# Refining a minibinder against a Spirochaetota thioredoxin

The target is a thiol-disulfide isomerase/thioredoxin from Spirochaetota.

Target sequence: MNSFHEFDNLEDVKEFIKSGRMRLVYLSRPACGVCSAIKIKVLEIIGKYPELEGTYVNMDIIPESAGEFSIFTIPGIILYIDGKESIREARYVSIEQLEAQIDRFYHMIFD

Starting binder: NNEEYYDQLEEQAYEILAMLKSGKLSKEEAKNDMKIYFDFLEYLKKKGVDLKKYEKTKKILEAVYKKIKAQ

Predicted structure:
Amino acid sequence: MNSFHEFDNLEDVKEFIKSGRMRLVYLSRPACGVCSAIKIKVLEIIGKYPELEGTYVNMDIIPESAGEFSIFTIPGIILYIDGKESIREARYVSIEQLEAQIDRFYHMIFD
Amino acid sequence: NNEEYYDQLEEQAYEILAMLKSGKLSKEEAKNDMKIYFDFLEYLKKKGVDLKKYEKTKKILEAVYKKIKAQ
Repeated sequence: MNSFHEFDNLEDVKEFIKSGRMRLVYLSRPACGVCSAIKIKVLEIIGKYPELEGTYVNMDIIPESAGEFSIFTIPGIILYIDGKESIREARYVSIEQLEAQIDRFYHMIFD
Repeated sequence: NNEEYYDQLEEQAYEILAMLKSGKLSKEEAKNDMKIYFDFLEYLKKKGVDLKKYEKTKKILEAVYKKIKAQ
């Protein structure tokens, strides 16, 4: 997977979350420079796991996402398993810890 | 709970300003966080959550944002 799915409305994001067993939501704004660098690293992780798909939520386009996902800082990263929130990380994301958590869940579900 | 979210937004805004003043956040990061807090505030208003607290919290966030810009 070389890119995030992108939607312009909250309802489609919610439908994406339900569309598979393991889904990642990445929330940020284009003006957040550090978010752009972290976004690339998260996409690299997603690419290692064929059944994991991700969406990028542009909070300038979907401002109600701040309240709907209870995001207080960016970047926000939420992993859903069977529609239920299983990982939540924000601002100071450890890429190593995130990848380890994703790897553990992925192999529990798909192995 | 409705009142808890407004109080939480106020507390987070003061923390952002404190982190900016101490050098733990950049001005860009602080402004980005405050944009999210304003969006969350407008979300609460749209949902009809405790509109009496909305105006107080809005004024606080605006005052904090002004201080952030002045840093």

All structures here are computed models, and the binding outcomes are predicted from them rather than measured.

## 1. Y5L+D39N

With Y5L+D39N, the design comes out ahead of the starting binder in the prediction and becomes the template for further replacements. In binder helix 1, Tyr5 grazes target Ser70, whereas Leu5 has no lasting contact. In helix 2, Asp39 rests on target Pro63, while Asn39 lightly touches target Met59, Asp60 and Pro63. Removing a negative charge near Asp60 may help, though neither replacement is tested alone.

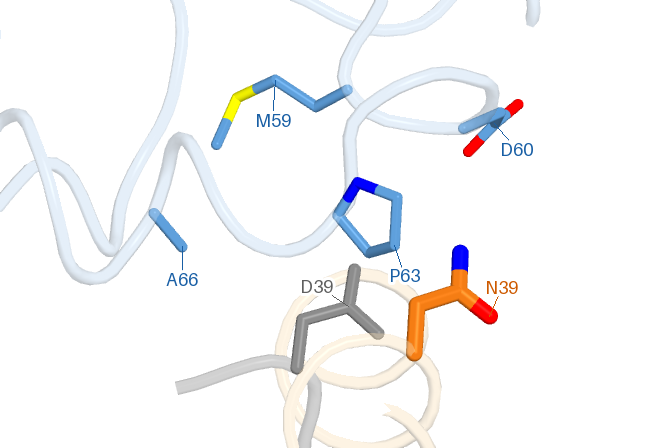
D39N, with the old side chain in gray, the new in orange, and target Met59, Asp60, Pro63 and Ala66 in blue. Here and below, any dashes link polar atoms that lie close in one sampled model; the text follows the consensus of the predictions, so the two can differ.

## 2. L5F+M19L+I36V+Y43W

L5F+M19L+I36V+Y43W comes out ahead in the prediction, and all four replacements are kept. Binder Phe5 reaches target Gly67, and binder Trp43 covers target Pro63 as well as the Glu64 that tyrosine touches. Binder Val36 keeps isoleucine's contacts with target Arg29, Met59 and Ile74, while position 19 in helix 1 stays off the interface. Broader aromatic packing is a plausible reason for the gain.

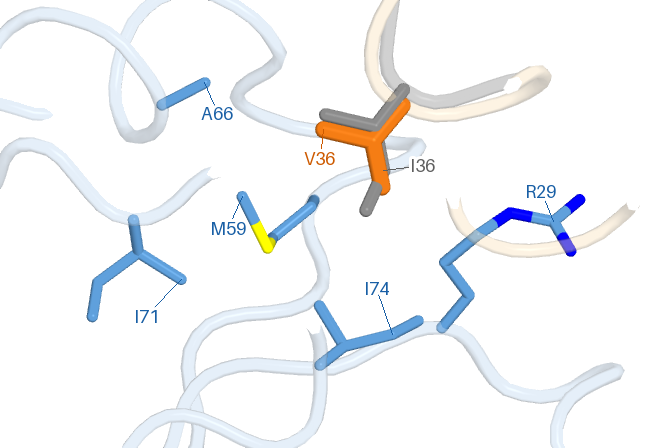
I36V among target Arg29, Met59, Ala66, Ile71 and Ile74.

## 3. E29D+K35Q

The prediction puts E29D+K35Q ahead, making it the new template. In binder helix 2, Asp29 brushes target Val34 and Arg91, where glutamate brushes Arg91 and Tyr92. Binder Gln35 lies against target Arg29, as lysine does. The contacts explain little, but a neutral amide may suit that arginine better than another positive charge.

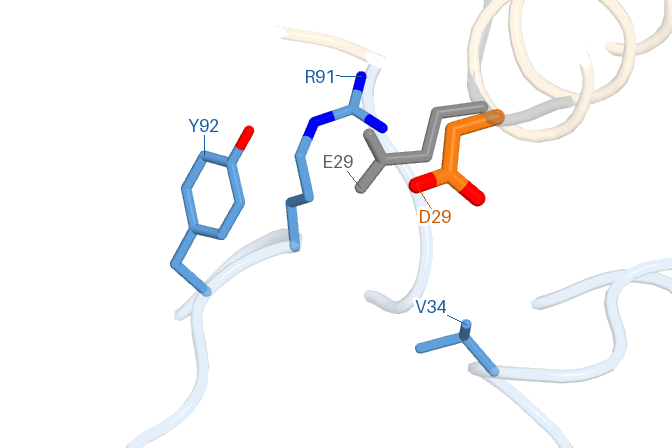
E29D beside target Val34, Arg91 and Tyr92.

## 4. K24L+V36I+Y37R+N39L

K24L+V36I+Y37R+N39L falls far behind in the prediction, so the template stands. The binder's loop loses the hydrogen bond from its residue 24 backbone to target Tyr92. Binder Leu39 packs against target Met59, Pro63 and Ala66 but cannot form asparagine's hydrogen bond to target Asp60. Binder Ile36 adds contact with target Phe72, and binder Arg37 retains tyrosine's contacts there. The extra packing seems a poor exchange for the polar bonds.

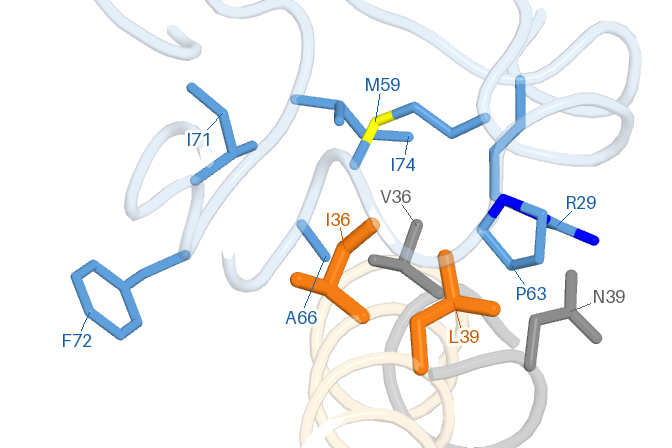
V36I+N39L with target Arg29, Met59, Pro63, Phe72 and Ile74.

## 5. Q8F+Y37E

Q8F+Y37E comes out far behind in the prediction and is dropped. Binder Phe8, in helix 1, touches target Phe72 as glutamine does. Binder Tyr37 both packs against Phe72 and hydrogen-bonds to its backbone, whereas Glu37 holds no steady contact, and the binder shifts. A short, charged side chain probably cannot stand in for tyrosine's ring and hydroxyl.

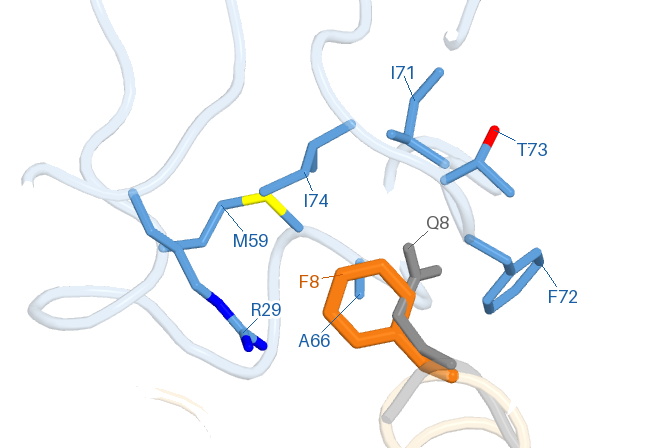
Q8F near target Met59, Ile71, Phe72 and Ile74, with the old binder laid onto the new pose.

## 6. F5W+Q35H+Y37R+F40H

In the prediction, F5W+Q35H+Y37R+F40H lands far behind and is not kept. In the template, binder Phe5 touches target Gly67, Gln35 meets target Arg29, Tyr37 holds target Phe72, and Phe40 in helix 2 spans target Glu64, Ala66, Gly67 and Phe72. The new design cannot be placed reliably, so its contacts are unknown. Disturbing several aromatic contacts at once may be too much.

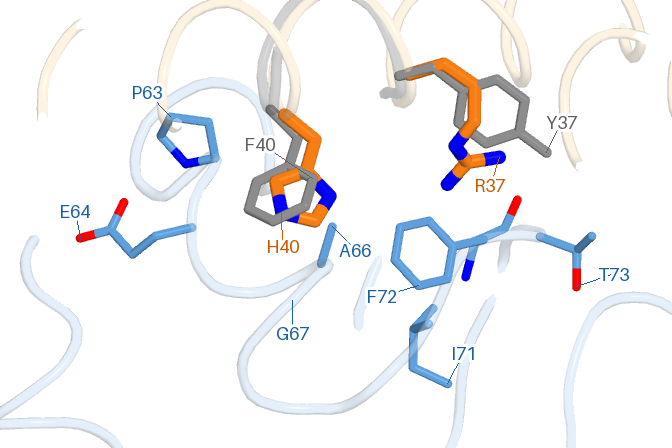
Y37R+F40H laid onto the template's pose, near target Glu64, Ala66, Gly67 and Phe72.

## 7. K24D+D29V

The template stays far ahead of K24D+D29V in the prediction. Binder Lys24 bonds through its backbone to target Tyr92, and binder Asp29 lies near target Val34 and Arg91, but the variant has no dependable pose to compare. Aspartate might alter the loop, while valine removes a charge near the arginine and suits helices poorly.

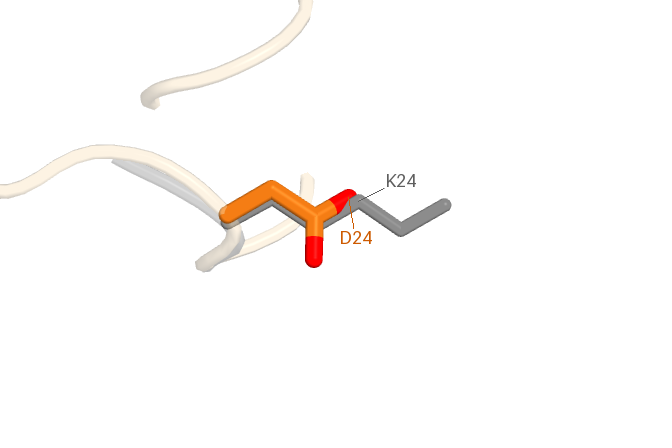
K24D laid onto the template's pose, with no target residue close enough to draw.

## 8. Q12W+E28V+N39Y+F40I

Q12W+E28V+N39Y+F40I comes out behind in the prediction and is set aside. Binder Trp12, in helix 1, keeps glutamine's contact with target Phe72, and Val28, in helix 2, still grazes target Ala31 but no longer Gly33. Binder Tyr39 preserves the bond to target Asp60 and adds packing around it. Binder Ile40, however, loses phenylalanine's reach to target Glu64 and Gly67. That loss, with others at binder Phe5, Leu9 and Lys24, may outweigh the gains.

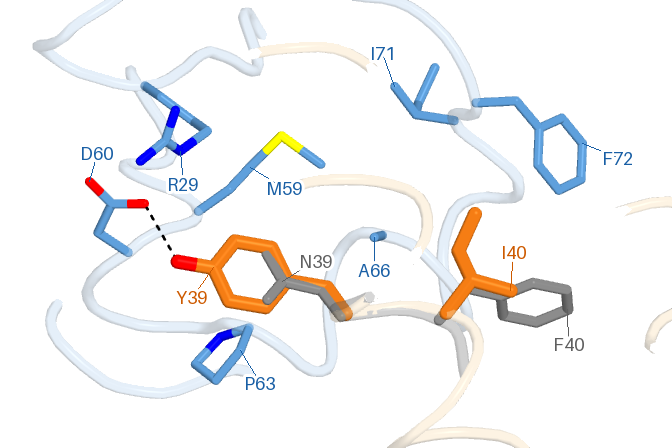
N39Y+F40I near target Met59, Asp60, Pro63, Ala66 and Phe72, with the old binder laid onto the new pose.

## 9. L25H+V36M

The prediction leaves L25H+V36M far behind, and the template is unchanged. In the binder's loop, His25 keeps leucine's contact with target Arg91 and adds a hydrogen bond to target Tyr92. Binder Met36 extends valine's packing to target Phe72. Meanwhile, binder Asn32 stops packing against target Arg29 and Cys32, and binder Asp33 loses its bond to the target's Ile74 backbone. The longer methionine may nudge these neighbors out of position.

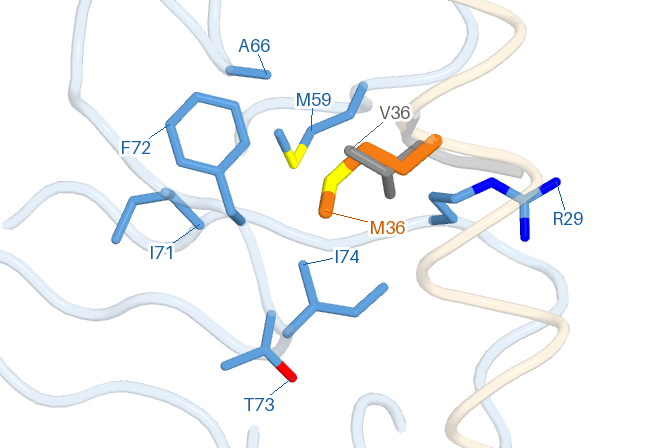
V36M among target Arg29, Met59, Phe72 and Ile74.

## 10. D29Q+N32Y+D33E+W43D

D29Q+N32Y+D33E+W43D finishes far behind in the prediction and is discarded. In the template's helix 2, Asn32 hydrogen-bonds to target Arg29, while Asp33 bonds to the target's Ile74 backbone and forms a salt bridge with its Arg91. Longer side chains could spoil that geometry. The design also removes a charge near Arg91 and swaps the ring on target Pro63 and Glu64 for an acid. With no trustworthy pose, the cause stays open.

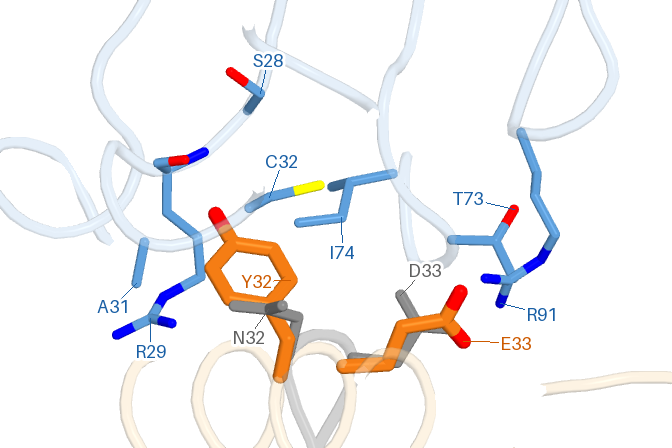
N32Y+D33E laid onto the template's pose, near target Arg29, Cys32, Ile74 and Arg91.

## 11. N2M

N2M comes out about level in the prediction and is not adopted. Neither asparagine nor methionine at this position, at the start of binder helix 1, keeps steady contact with the target, which fits the lack of effect.

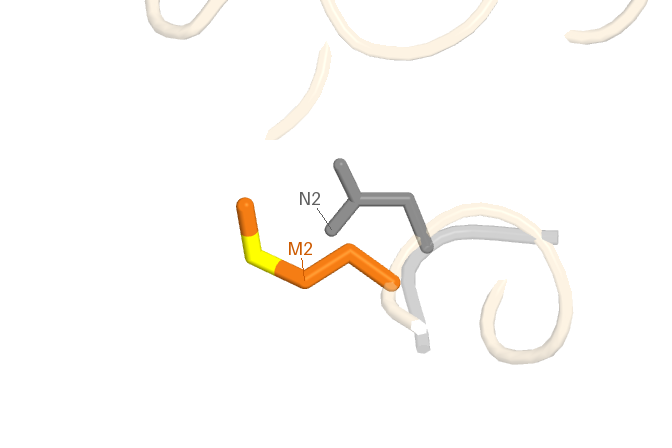
N2M, with no target residue close enough to draw.

## 12. L9F+D29N

L9F+D29N ends up behind in the prediction, leaving the template in place. Binder Phe9, in helix 1, meets target Phe72 as leucine does, and binder Asn29 keeps aspartate's light touch on target Val34 and Arg91. Packing rearranges, with binder Phe5 and Val36 gaining contact with Phe72 and binder Gln12 losing it. Either crowding there or the missing charge near Arg91 could be responsible.

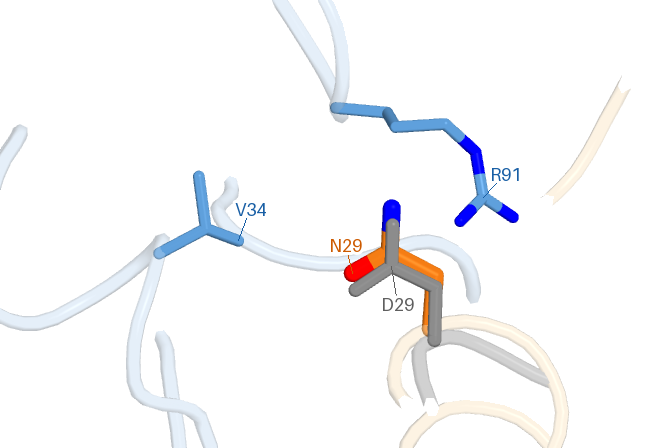
D29N beside target Val34 and Arg91.

## 13. V36I+F40V

With V36I+F40V, the design drops far behind in the prediction and is not retained. Binder Val40 only skims target Pro63 and Ala66, giving up phenylalanine's broad contact. Binder Ile36 adds packing against target Arg29, but binder Asn32 loses its own packing there, and binder Asp33 loses its bond to target Ile74. Valine is probably too small for position 40, although the extra bulk at 36 may also contribute.

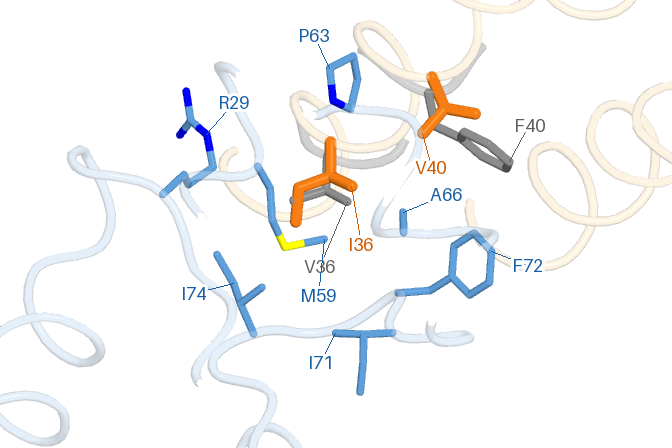
V36I+F40V with target Arg29, Met59, Pro63, Ala66 and Ile74.

## 14. E11A+N32D

E11A+N32D comes out far behind in the prediction, and neither replacement is kept. Binder position 11, in helix 1, has no stable target contact before or after. Binder Asp32 turns asparagine's hydrogen bond with target Arg29 into a salt bridge, still touches target Cys32 and adds Ile74. These contacts look favorable and do not explain the result.

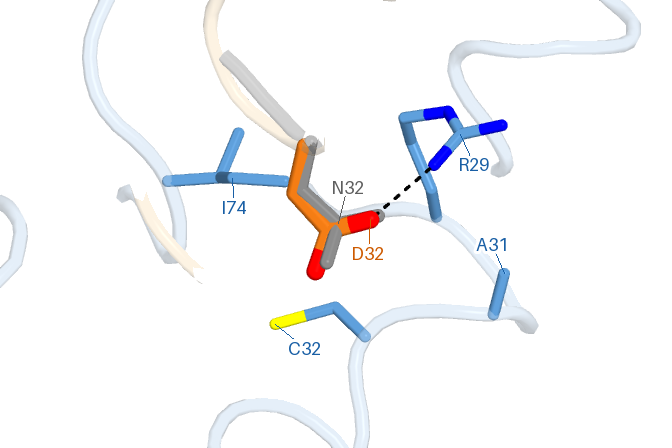
N32D beside target Arg29, Ala31, Cys32 and Ile74.

## 15. N32M+F40L

The prediction places N32M+F40L far behind, so the template holds. No reliable pose emerges. Binder Met32 lacks the amide that bonds to target Arg29, and binder Leu40 lacks the flat ring that lies across target Ala66 and Gly67. Either loss could matter.

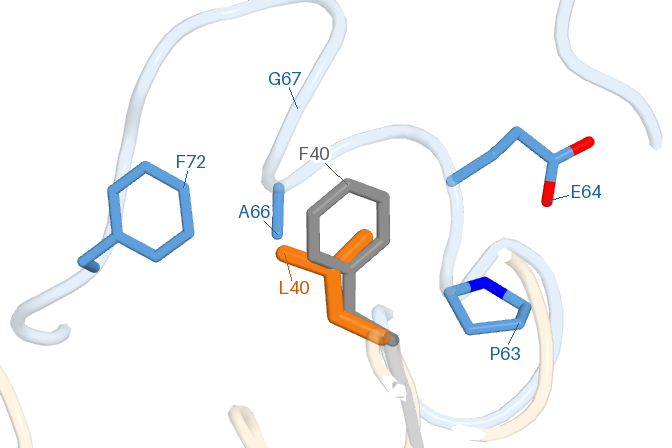
F40L laid onto the template's pose, near target Glu64, Ala66, Gly67 and Phe72.

## 16. L9F+D33S

L9F+D33S trails far behind in the prediction and is dropped. Its placement on the target is uncertain. Binder Phe9 enlarges a side chain that touches target Phe72, while Ser33 cannot reproduce aspartate's salt bridge to target Arg91 and may not reach the target's Ile74 backbone. Design 12 also carries L9F and suffers less, which points toward D33S without isolating it.

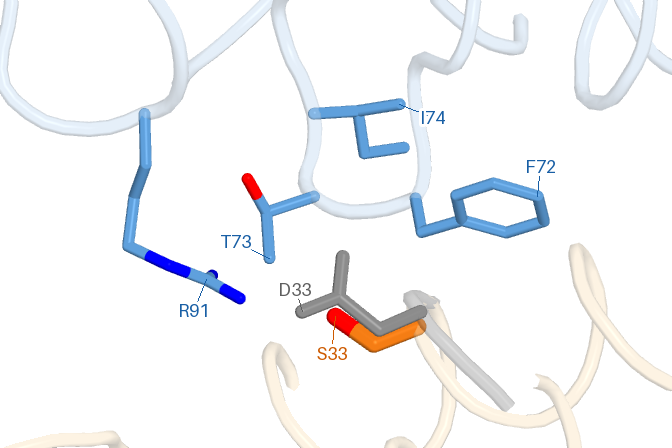
D33S laid onto the template's pose, near target Phe72, Thr73, Ile74 and Arg91.

## 17. Q12K

Q12K comes out far ahead in the prediction and becomes the template. Binder Lys12 lies against target Phe72, as glutamine does, but contacts change elsewhere along helix 1. Binder Asn2 now touches target Gly67 and bonds to the target's Glu68 backbone, and binder Phe5 gains target Ala66. Some packing by binder Leu9, Asn32 and Phe40 is lost. The gain belongs to this lone replacement, perhaps because lysine's long hydrocarbon stem against the ring lets the helix settle better.

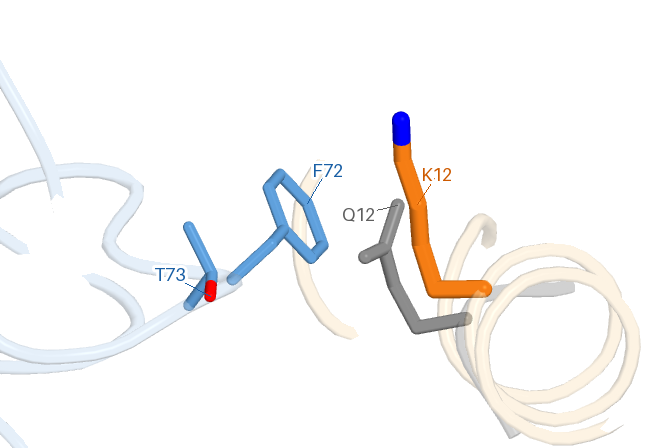
Q12K beside target Phe72 and Thr73.

## 18. F5H+L9A

F5H+L9A falls behind in the prediction and is not carried forward. Binder Phe5 spreads over target Ala66, Gly67, Ser70, Ile71 and Phe72, whereas His5 touches only Phe72. Binder Ala9 loses leucine's faint contact with that ring, and binder Gln8 and Lys12 also come off it. New hydrogen bonds from binder Asn2 and Glu28 apparently do not make up for the reduced nonpolar packing.

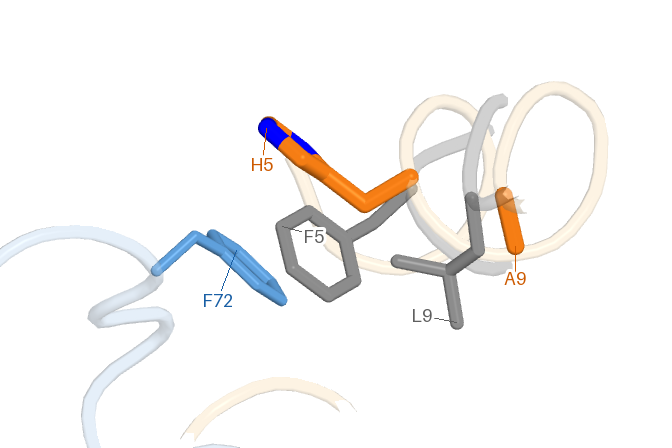
F5H+L9A near target Phe72, with the old binder laid onto the new pose.

## The final design and what the target wants

Design 17 is the best overall, far ahead of the start in the prediction. It carries Y5F+Q12K+M19L+E29D+K35Q+I36V+D39N+Y43W.

Final binder: NNEEFYDQLEEKAYEILALLKSGKLSKEDAKNDMQVYFNFLEWLKKKGVDLKKYEKTKKILEAVYKKIKAQ

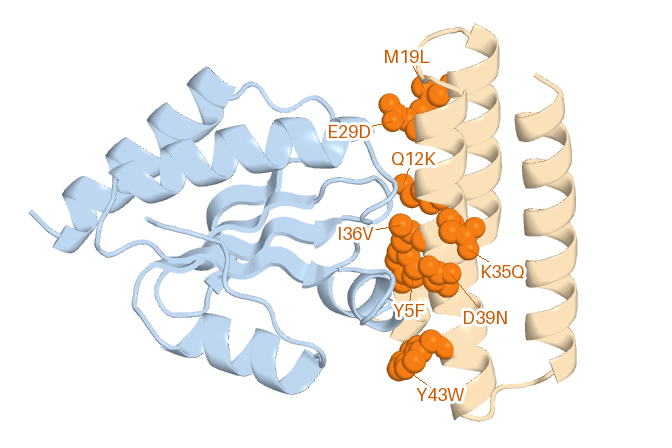
The final complex, with the target pale blue, the binder pale orange and side chains that differ from the start as orange spheres.

The predictions favor a binder that surrounds target Phe72 using Phe5, Gln8, Lys12 and Tyr37, with the tyrosine also bonding to the target backbone. Lysine at 12 has the clearest support, since the other preferences are inferred from combined replacements. Along binder helix 2, the favored side chains are a compact valine at 36 against target Met59 and Ile74, phenylalanine at 40 over target Ala66 and Gly67, and tryptophan at 43 over target Pro63 and Glu64.

Around this packing, the predictions favor mostly short polar side chains. Binder Asp29 and Asp33 pair with target Arg91, and Asp33 also bonds to the target's Ile74 backbone. Neutral amides at binder positions 32 and 35 face target Arg29, another at 39 faces target Asp60, and the binder's loop bonds to target Tyr92 through the Lys24 backbone.

The predictions argue against shrinking binder Phe40, enlarging Val36, or replacing Lys24, Asn32, Asp33 or Tyr37. Extra packing or a new salt bridge is no guarantee of better predicted binding, especially when existing hydrogen bonds are disturbed.